A surface that mixes charged loops with exposed nonpolar side chains sets a binder two chemical tasks: it must replace the water around polar groups with suitable partners, and it must fit closely against the hydrophobic groups beside them. The site studied here, on a calcineurin-like phosphoesterase domain-containing protein from Phycisphaerales, posed both. All structures and judgements of binding were computed, and none was tested by experiment.

The target sequence, possibly one domain of the protein, was: MTRFYRRQGSILAKIGLLSDAHGRGRITATAAELLVQEGARRLIYLGDVGSPEVIDALLVEHPDKPGQTIPVNLVFGNVDWDVADLTRYAKELGIQVDHPVGRMEFDDGSAMVYFHGDQSSAFDGPLHEQVRYLCHGHTHMVKDDRVGKTRIINPGALHRASSYTVALLDTQTDQLTFFPIDKSC

The starting design, a 69-residue minibinder, was: MTEEEAEDLLARAVAKMRAGENIWDVNDFFDREADRILAAAGIVGEEADRQFLAVEKRYNRLSYEEWKQ

Computed backbone of the complex, before any changes:
Amino acid sequence: MTRFYRRQGSILAKIGLLSDAHGRGRITATAAELLVQEGARRLIYLGDVGSPEVIDALLVEHPDKPGQTIPVNLVFGNVDWDVADLTRYAKELGIQVDHPVGRMEFDDGSAMVYFHGDQSSAFDGPLHEQVRYLCHGHTHMVKDDRVGKTRIINPGALHRASSYTVALLDTQTDQLTFFPIDKSC
Amino acid sequence: MTEEEAEDLLARAVAKMRAGENIWDVNDFFDREADRILAAAGIVGEEADRQFLAVEKRYNRLSYEEWKQ
Repeated sequence: MTRFYRRQGSILAKIGLLSDAHGRGRITATAAELLVQEGARRLIYLGDVGSPEVIDALLVEHPDKPGQTIPVNLVFGNVDWDVADLTRYAKELGIQVDHPVGRMEFDDGSAMVYFHGDQSSAFDGPLHEQVRYLCHGHTHMVKDDRVGKTRIINPGALHRASSYTVALLDTQTDQLTFFPIDKSC
Repeated sequence: MTEEEAEDLLARAVAKMRAGENIWDVNDFFDREADRILAAAGIVGEEADRQFLAVEKRYNRLSYEEWKQ
């Protein structure tokens, strides 16, 4: 008989990454639902929220646990002009706000750092530390690069990009998959 | 886009919000009209993106203020 264990960082196998929807709730909802359908059991939103509708759209019901939503971590970006009010709103909905810089540690002692990326100086510390993952948005461009031991990931944007994309990261296998999202959503 | 064009676009979008139009439709209206105005002025590429994002920041702020009411 298998028991469920809840440990900080121990169940984070698949993480959905989204960014830069600039207030567009419909496409954000479609993208978040896709990521959960593809196996994400945590979502990280990497800034430029733009409106409460995007925050609402990140709340996806757990496919196996009725009445529970997929955990969400959120940072804000450079166009998010009322961070205090949006933080209050997100927290009332159970979203963890990690602004301006979020950090997540895995069972093996490695870490993910995430932030919007509008200030280039935010990259220096995590790169010097050689964190396992550095996730950001801002540029509206997909990225999967390596600098030293760090994998630098940008899921792309859900607004004002040649292709709208999100990413699914499997932290157990290191597999990263980008999903295009239909611009007509 | 000129400041006059931006002010007119923003006013039209707010009027639609106050008239009770679905916010997702108003977002689509704003996106199409901003793109049309920039294209009509011959503004393309990175400059179009820069100008779009500038007026969009104002739009998102106005949309948020309408949402709070």

The binder's second and third helices formed the modelled interface. Their acidic side chains met target R24 and R160, while aromatic residues near the binder's C-terminus covered target P52, W81, L86 and Y89. Each mutant was compared with the parent, meaning the best design at that point.

## F52M

Changing F52 to methionine in the binder's third helix was expected to reduce affinity sharply. The phenylalanine had rested against target H159 and R160, whereas the mutant could not be placed reliably on the target. A flexible thioether was probably a poor substitute for a flat ring beside these planar groups.

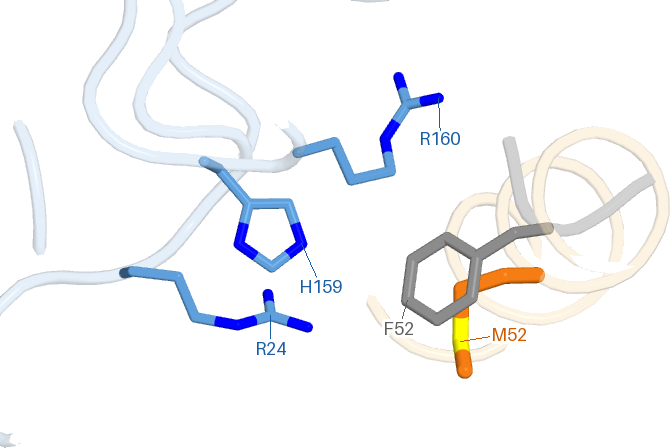
F52M is shown with the old side chain in gray, the new one in orange, and target R24, H159 and R160 in blue. Throughout, dashed lines are the polar contacts of just the one model drawn; the text goes by what most predictions agree on, which may be fewer bonds.

## E56A

The E56A mutant, also in the third helix, was a far poorer predicted binder. The glutamate had hydrogen-bonded to target H22 and H159 and formed a salt bridge with target R24. Alanine could supply none of these bonds, which plausibly explained why no dependable binding arrangement emerged.

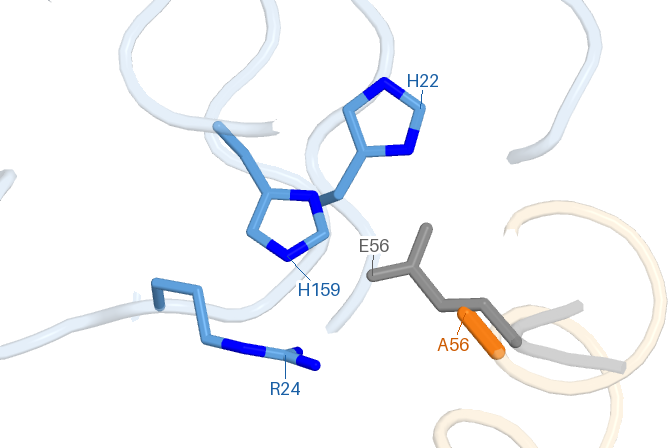
E56A is shown with target H22, R24 and H159.

## D31E

In the second helix, D31E was predicted to destabilize the complex severely. The aspartate had paired with target R24, but the mutant's position on the target was uncertain. Since glutamate kept the charge and added one methylene, the reach of the carboxylate appeared to matter.

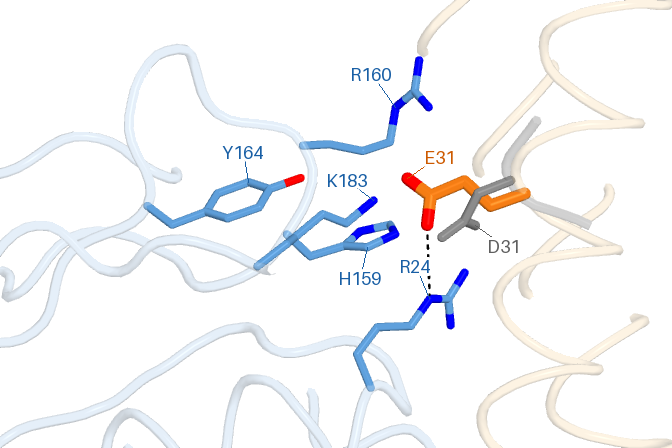
D31E appears among target residues including R24, H159 and R160.

## W24F

W24F made the design much less likely to bind, by the model. This second-helix tryptophan had lain against target G25 and R26 and donated a hydrogen bond to target E53. Phenylalanine differed in shape and lacked the donor, but without a reliable complex the cause remained unresolved.

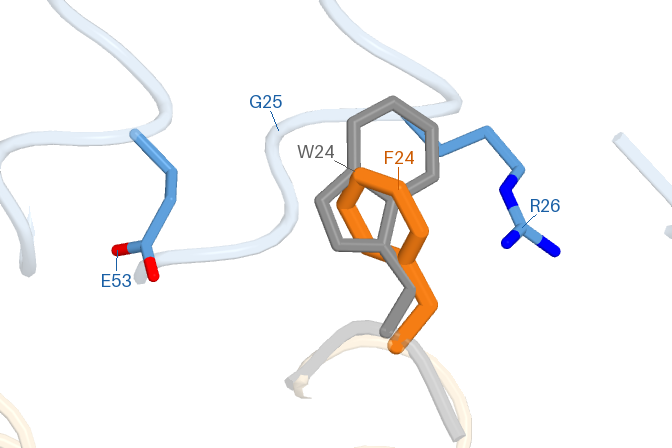
W24F is drawn beside target G25, R26 and E53.

## L53W

L53W left predicted affinity essentially unchanged and was not kept. The third-helix leucine had only grazed target H22 and R160, while tryptophan packed against target H140 and R160. Binder N60 also gained contact with target W81, and binder W24 lost its hydrogen bond to target E53, so gains and losses may have cancelled.

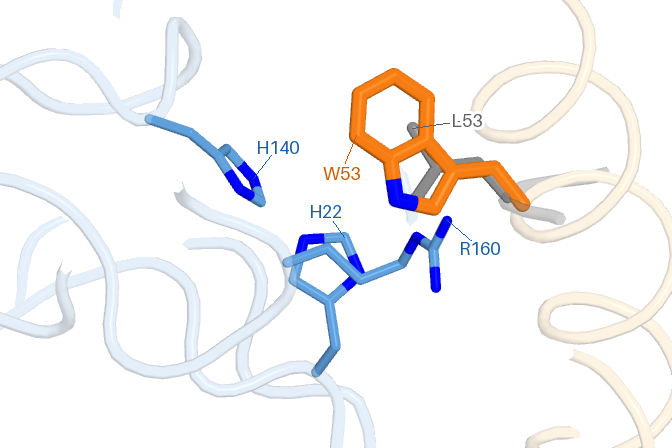
L53W is shown with target H22, H140 and R160.

## K57R

K57R was expected to enhance affinity, and this mutant became the parent. Where the third-helix lysine had scarcely reached target N78, arginine lay against target V79, suggesting that the longer side chain fitted this loop better. The gain came despite loss of the hydrogen bond between binder W24 and target E53.

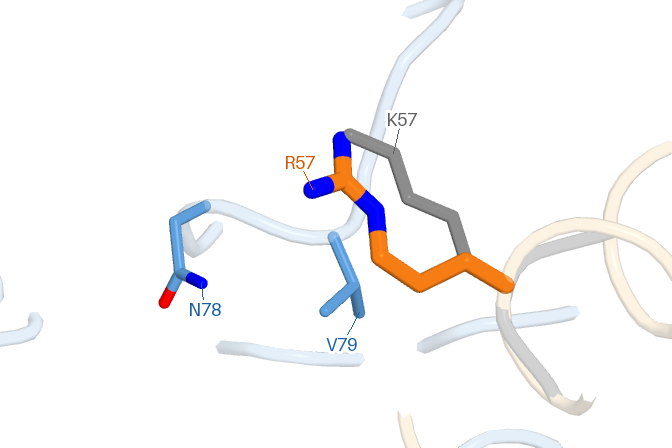
K57R appears beside target N78 and V79.

## W24N

Adding W24N gave a better predicted binder, and the change was carried forward with K57R. Tryptophan had contacted target G25 and R26, whereas asparagine touched only R26. A small polar amide may have suited this charged neighbourhood better than a bulky ring, although the contacts alone did not explain the improvement.

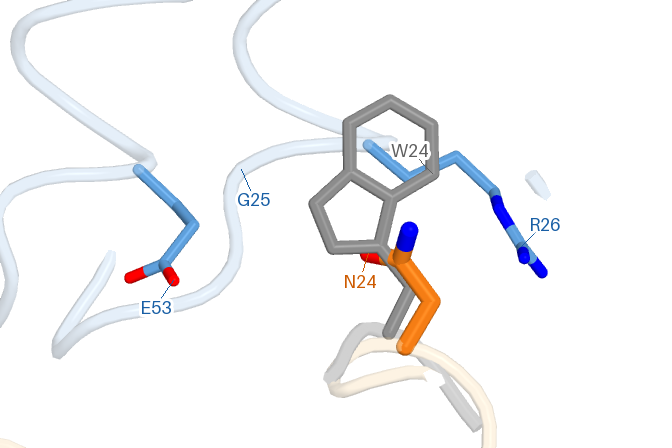
W24N is shown with target G25, R26 and E53.

## R61Y

The R61Y mutant was about as likely to bind as the parent, by the model, and was set aside. Both arginine and tyrosine leaned on target W81 from the third helix, so that contact did not seem to require a positive charge. The salt bridge from binder K68 to target D85 disappeared without evident net cost.

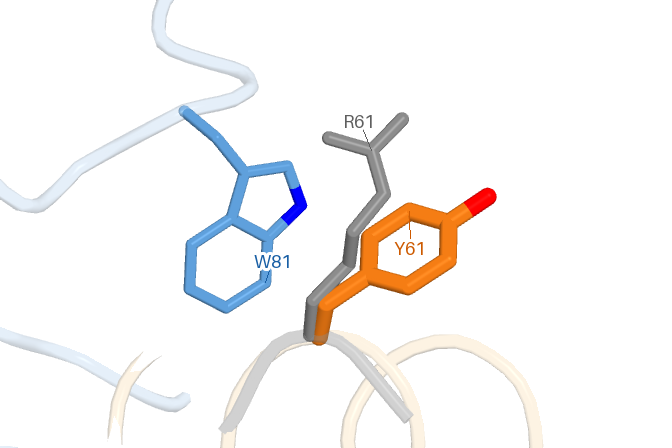
R61Y is drawn with target W81.

## F52W

Enlarging the binder's ring through F52W was predicted to destabilize the complex greatly. The parent's phenylalanine had sat against target H159 and R160, but no trustworthy placement was found for the mutant. Aromatic character was apparently insufficient, perhaps because the indole was too large for the space.

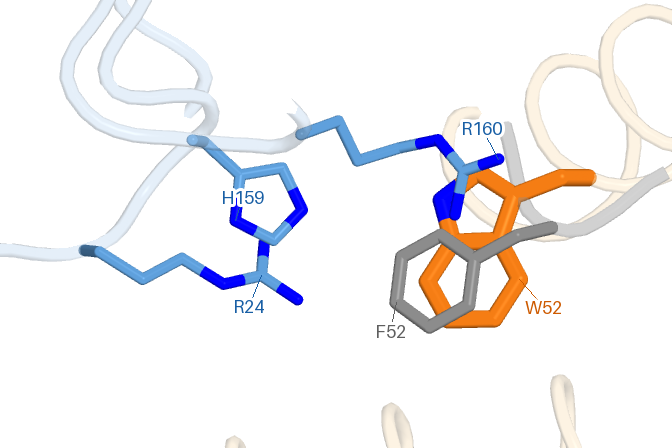
F52W appears with target R24, H159 and R160.

## F52E

A large reduction in affinity was expected from F52E. Glutamate gave up the ring's packing against target H159 and only brushed target R160, which also lost its salt bridge to binder D35. Although an acid might have seemed a natural partner for arginine, the ring may have served to hold R160 where other binder acids could reach it.

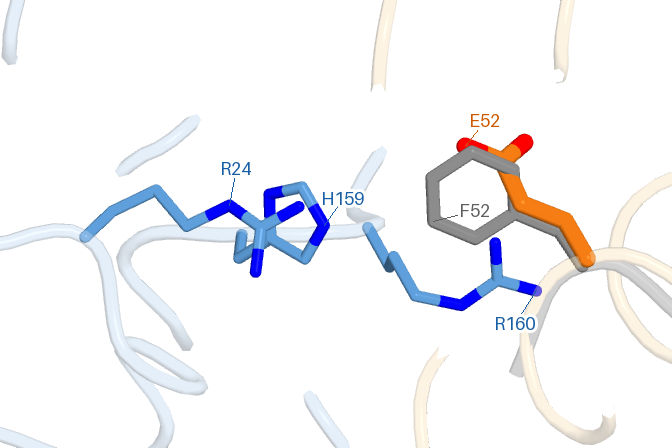
F52E is shown with target R24, H159 and R160.

## R61H

R61H made no appreciable difference to predicted binding, so arginine stayed. Histidine preserved the contact with target W81, as tyrosine had. All three side chains offered a planar group, which may have been enough for this position.

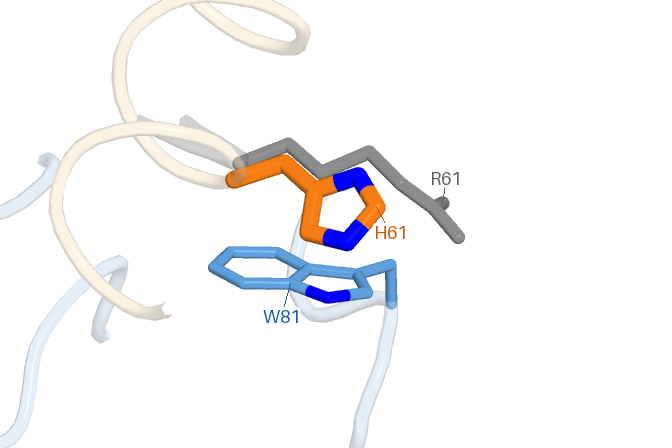
R61H is drawn beside target W81.

## I23M

The second-helix change I23M produced a much poorer predicted binder. Both side chains packed against target E53, leaving no explanation in the contacts. The branched, less flexible isoleucine possibly supported the local structure better.

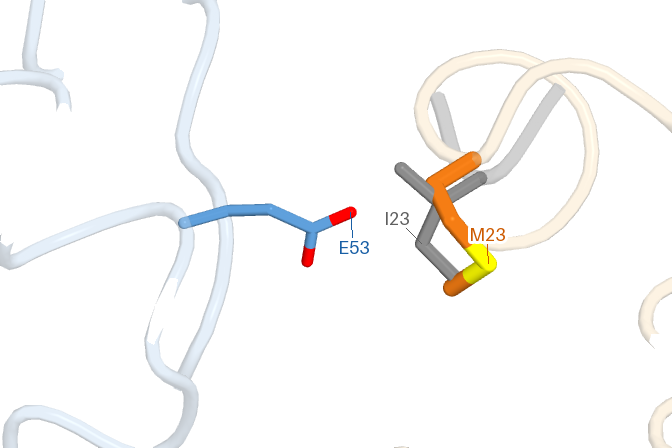
I23M appears with target E53.

## N60L

N60L was predicted to stabilize the complex and joined K57R and W24N in the parent. The third-helix asparagine had hydrogen-bonded to the backbone of target H22, whereas leucine nestled against target H22 and G50. Nonpolar packing seemingly outweighed the loss of that bond, of a salt bridge from binder D28 to target R26, and of contact between binder Y64 and target D82.

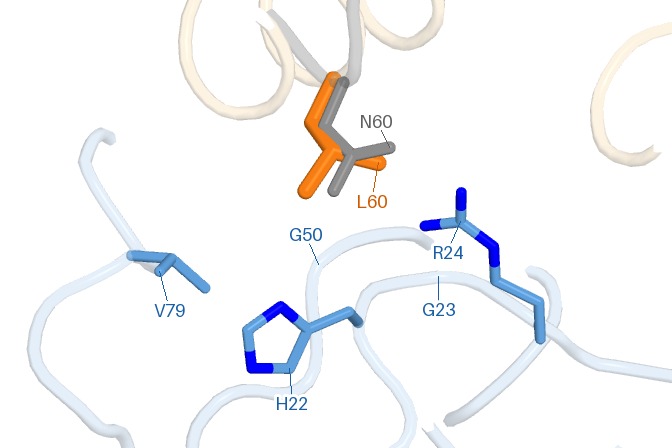
N60L is shown among target H22, G23, R24, G50 and V79.

## D31Y

With D31Y, the design was far less likely to bind, by the model. Tyrosine traded the salt bridge to target R24 for packing against target R24 and H159 and a hydrogen bond to the backbone of target H22. Binder N24 and N27 gained hydrogen bonds to the target backbone at R26 and G23, respectively, and binder D25 paired with target R26.

However, binder E56 also lost its salt bridge to target R24, while binder R57 and L60 lost their respective contacts with target V79 and H22. The new interactions probably could not compensate for depriving R24 of both acidic partners and loosening the third helix.

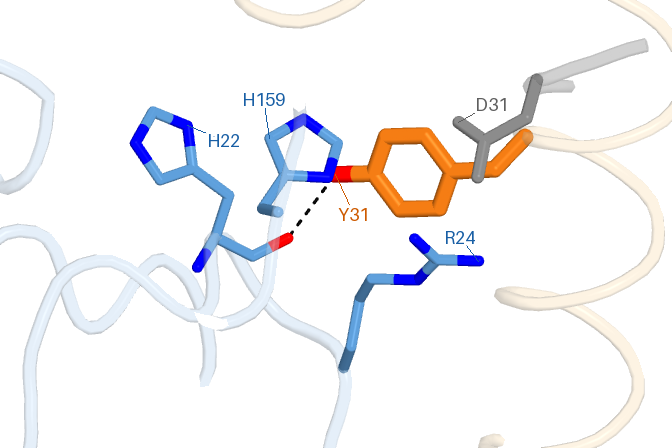
D31Y is drawn with target H22, R24 and H159.

## E56Q

E56Q was expected to reduce affinity. Glutamine kept the hydrogen bonds to target H22 and H159 and the packing against H22, but lost the salt bridge to target R24. New contact between binder N27 and target R24 did not make up the difference. Because the side chain's shape was nearly preserved, the result pointed to a contribution from the charge itself.

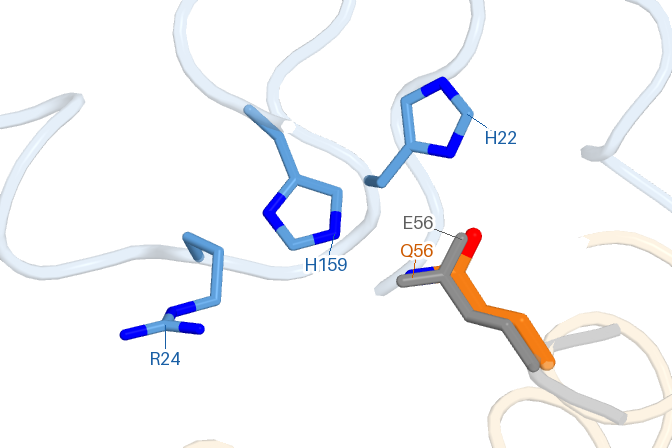
E56Q appears with target H22, R24 and H159.

## F30G

The F30G mutant was a poorer predicted binder. The phenylalanine had made only glancing contact with target R24, and glycine made no consistent contact at all. The cost more likely arose within the binder, where glycine could have weakened the second helix and removed internal packing.

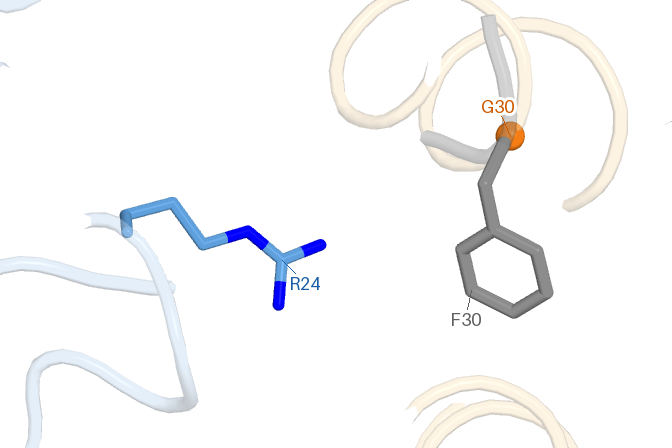
F30G is shown beside target R24.

## N24F

Returning a ring to binder position 24 through N24F was predicted to destabilize the complex. Phenylalanine contacted target R26 just as asparagine had, so the contacts did not account for the difference. Phenylalanine had now fared worse than both tryptophan and asparagine, consistent with a preference for some polar character here.

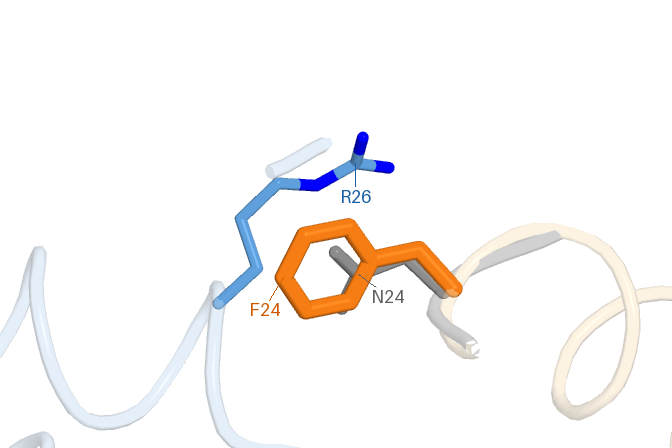
N24F is drawn with target R26.

## The final design and the target's preferences

The best design combined W24N, K57R and N60L. It was a far better predicted binder than the starting design, and its interface was modelled with confidence.

Its sequence was: MTEEEAEDLLARAVAKMRAGENINDVNDFFDREADRILAAAGIVGEEADRQFLAVERRYLRLSYEEWKQ

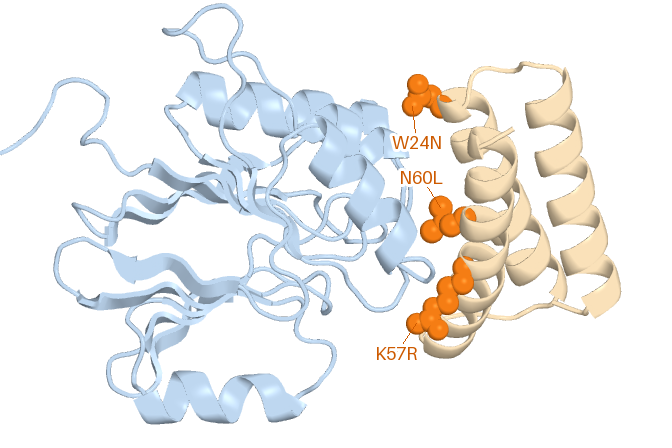
The final complex is shown with the target in pale blue, the binder in pale orange, and the side chains introduced by W24N, K57R and N60L as orange spheres.

The predictions favored a binder that met target R24 with two acids, a short aspartate at position 31 and a glutamate at 56 that also bonded to target H22 and H159. They favored phenylalanine at 52 against target H159 and R160, isoleucine at 23, the small polar asparagine at 24, arginine at 57 against target V79, and leucine at 60 against target H22 and G50. Binder positions 53 and 61 tolerated the changes tried.

The modelled interface also included salt bridges from binder D35 and D49 to target R160 and from binder K68 to target D85, with binder Y64 and W67 covering the patch around target P52, although none of these positions was varied. The predictions argued against neutralizing either acid at target R24, lengthening binder D31, or replacing binder F52 with a flexible, larger or acidic side chain. They likewise disfavored methionine at binder position 23, phenylalanine at 24 and glycine at 30.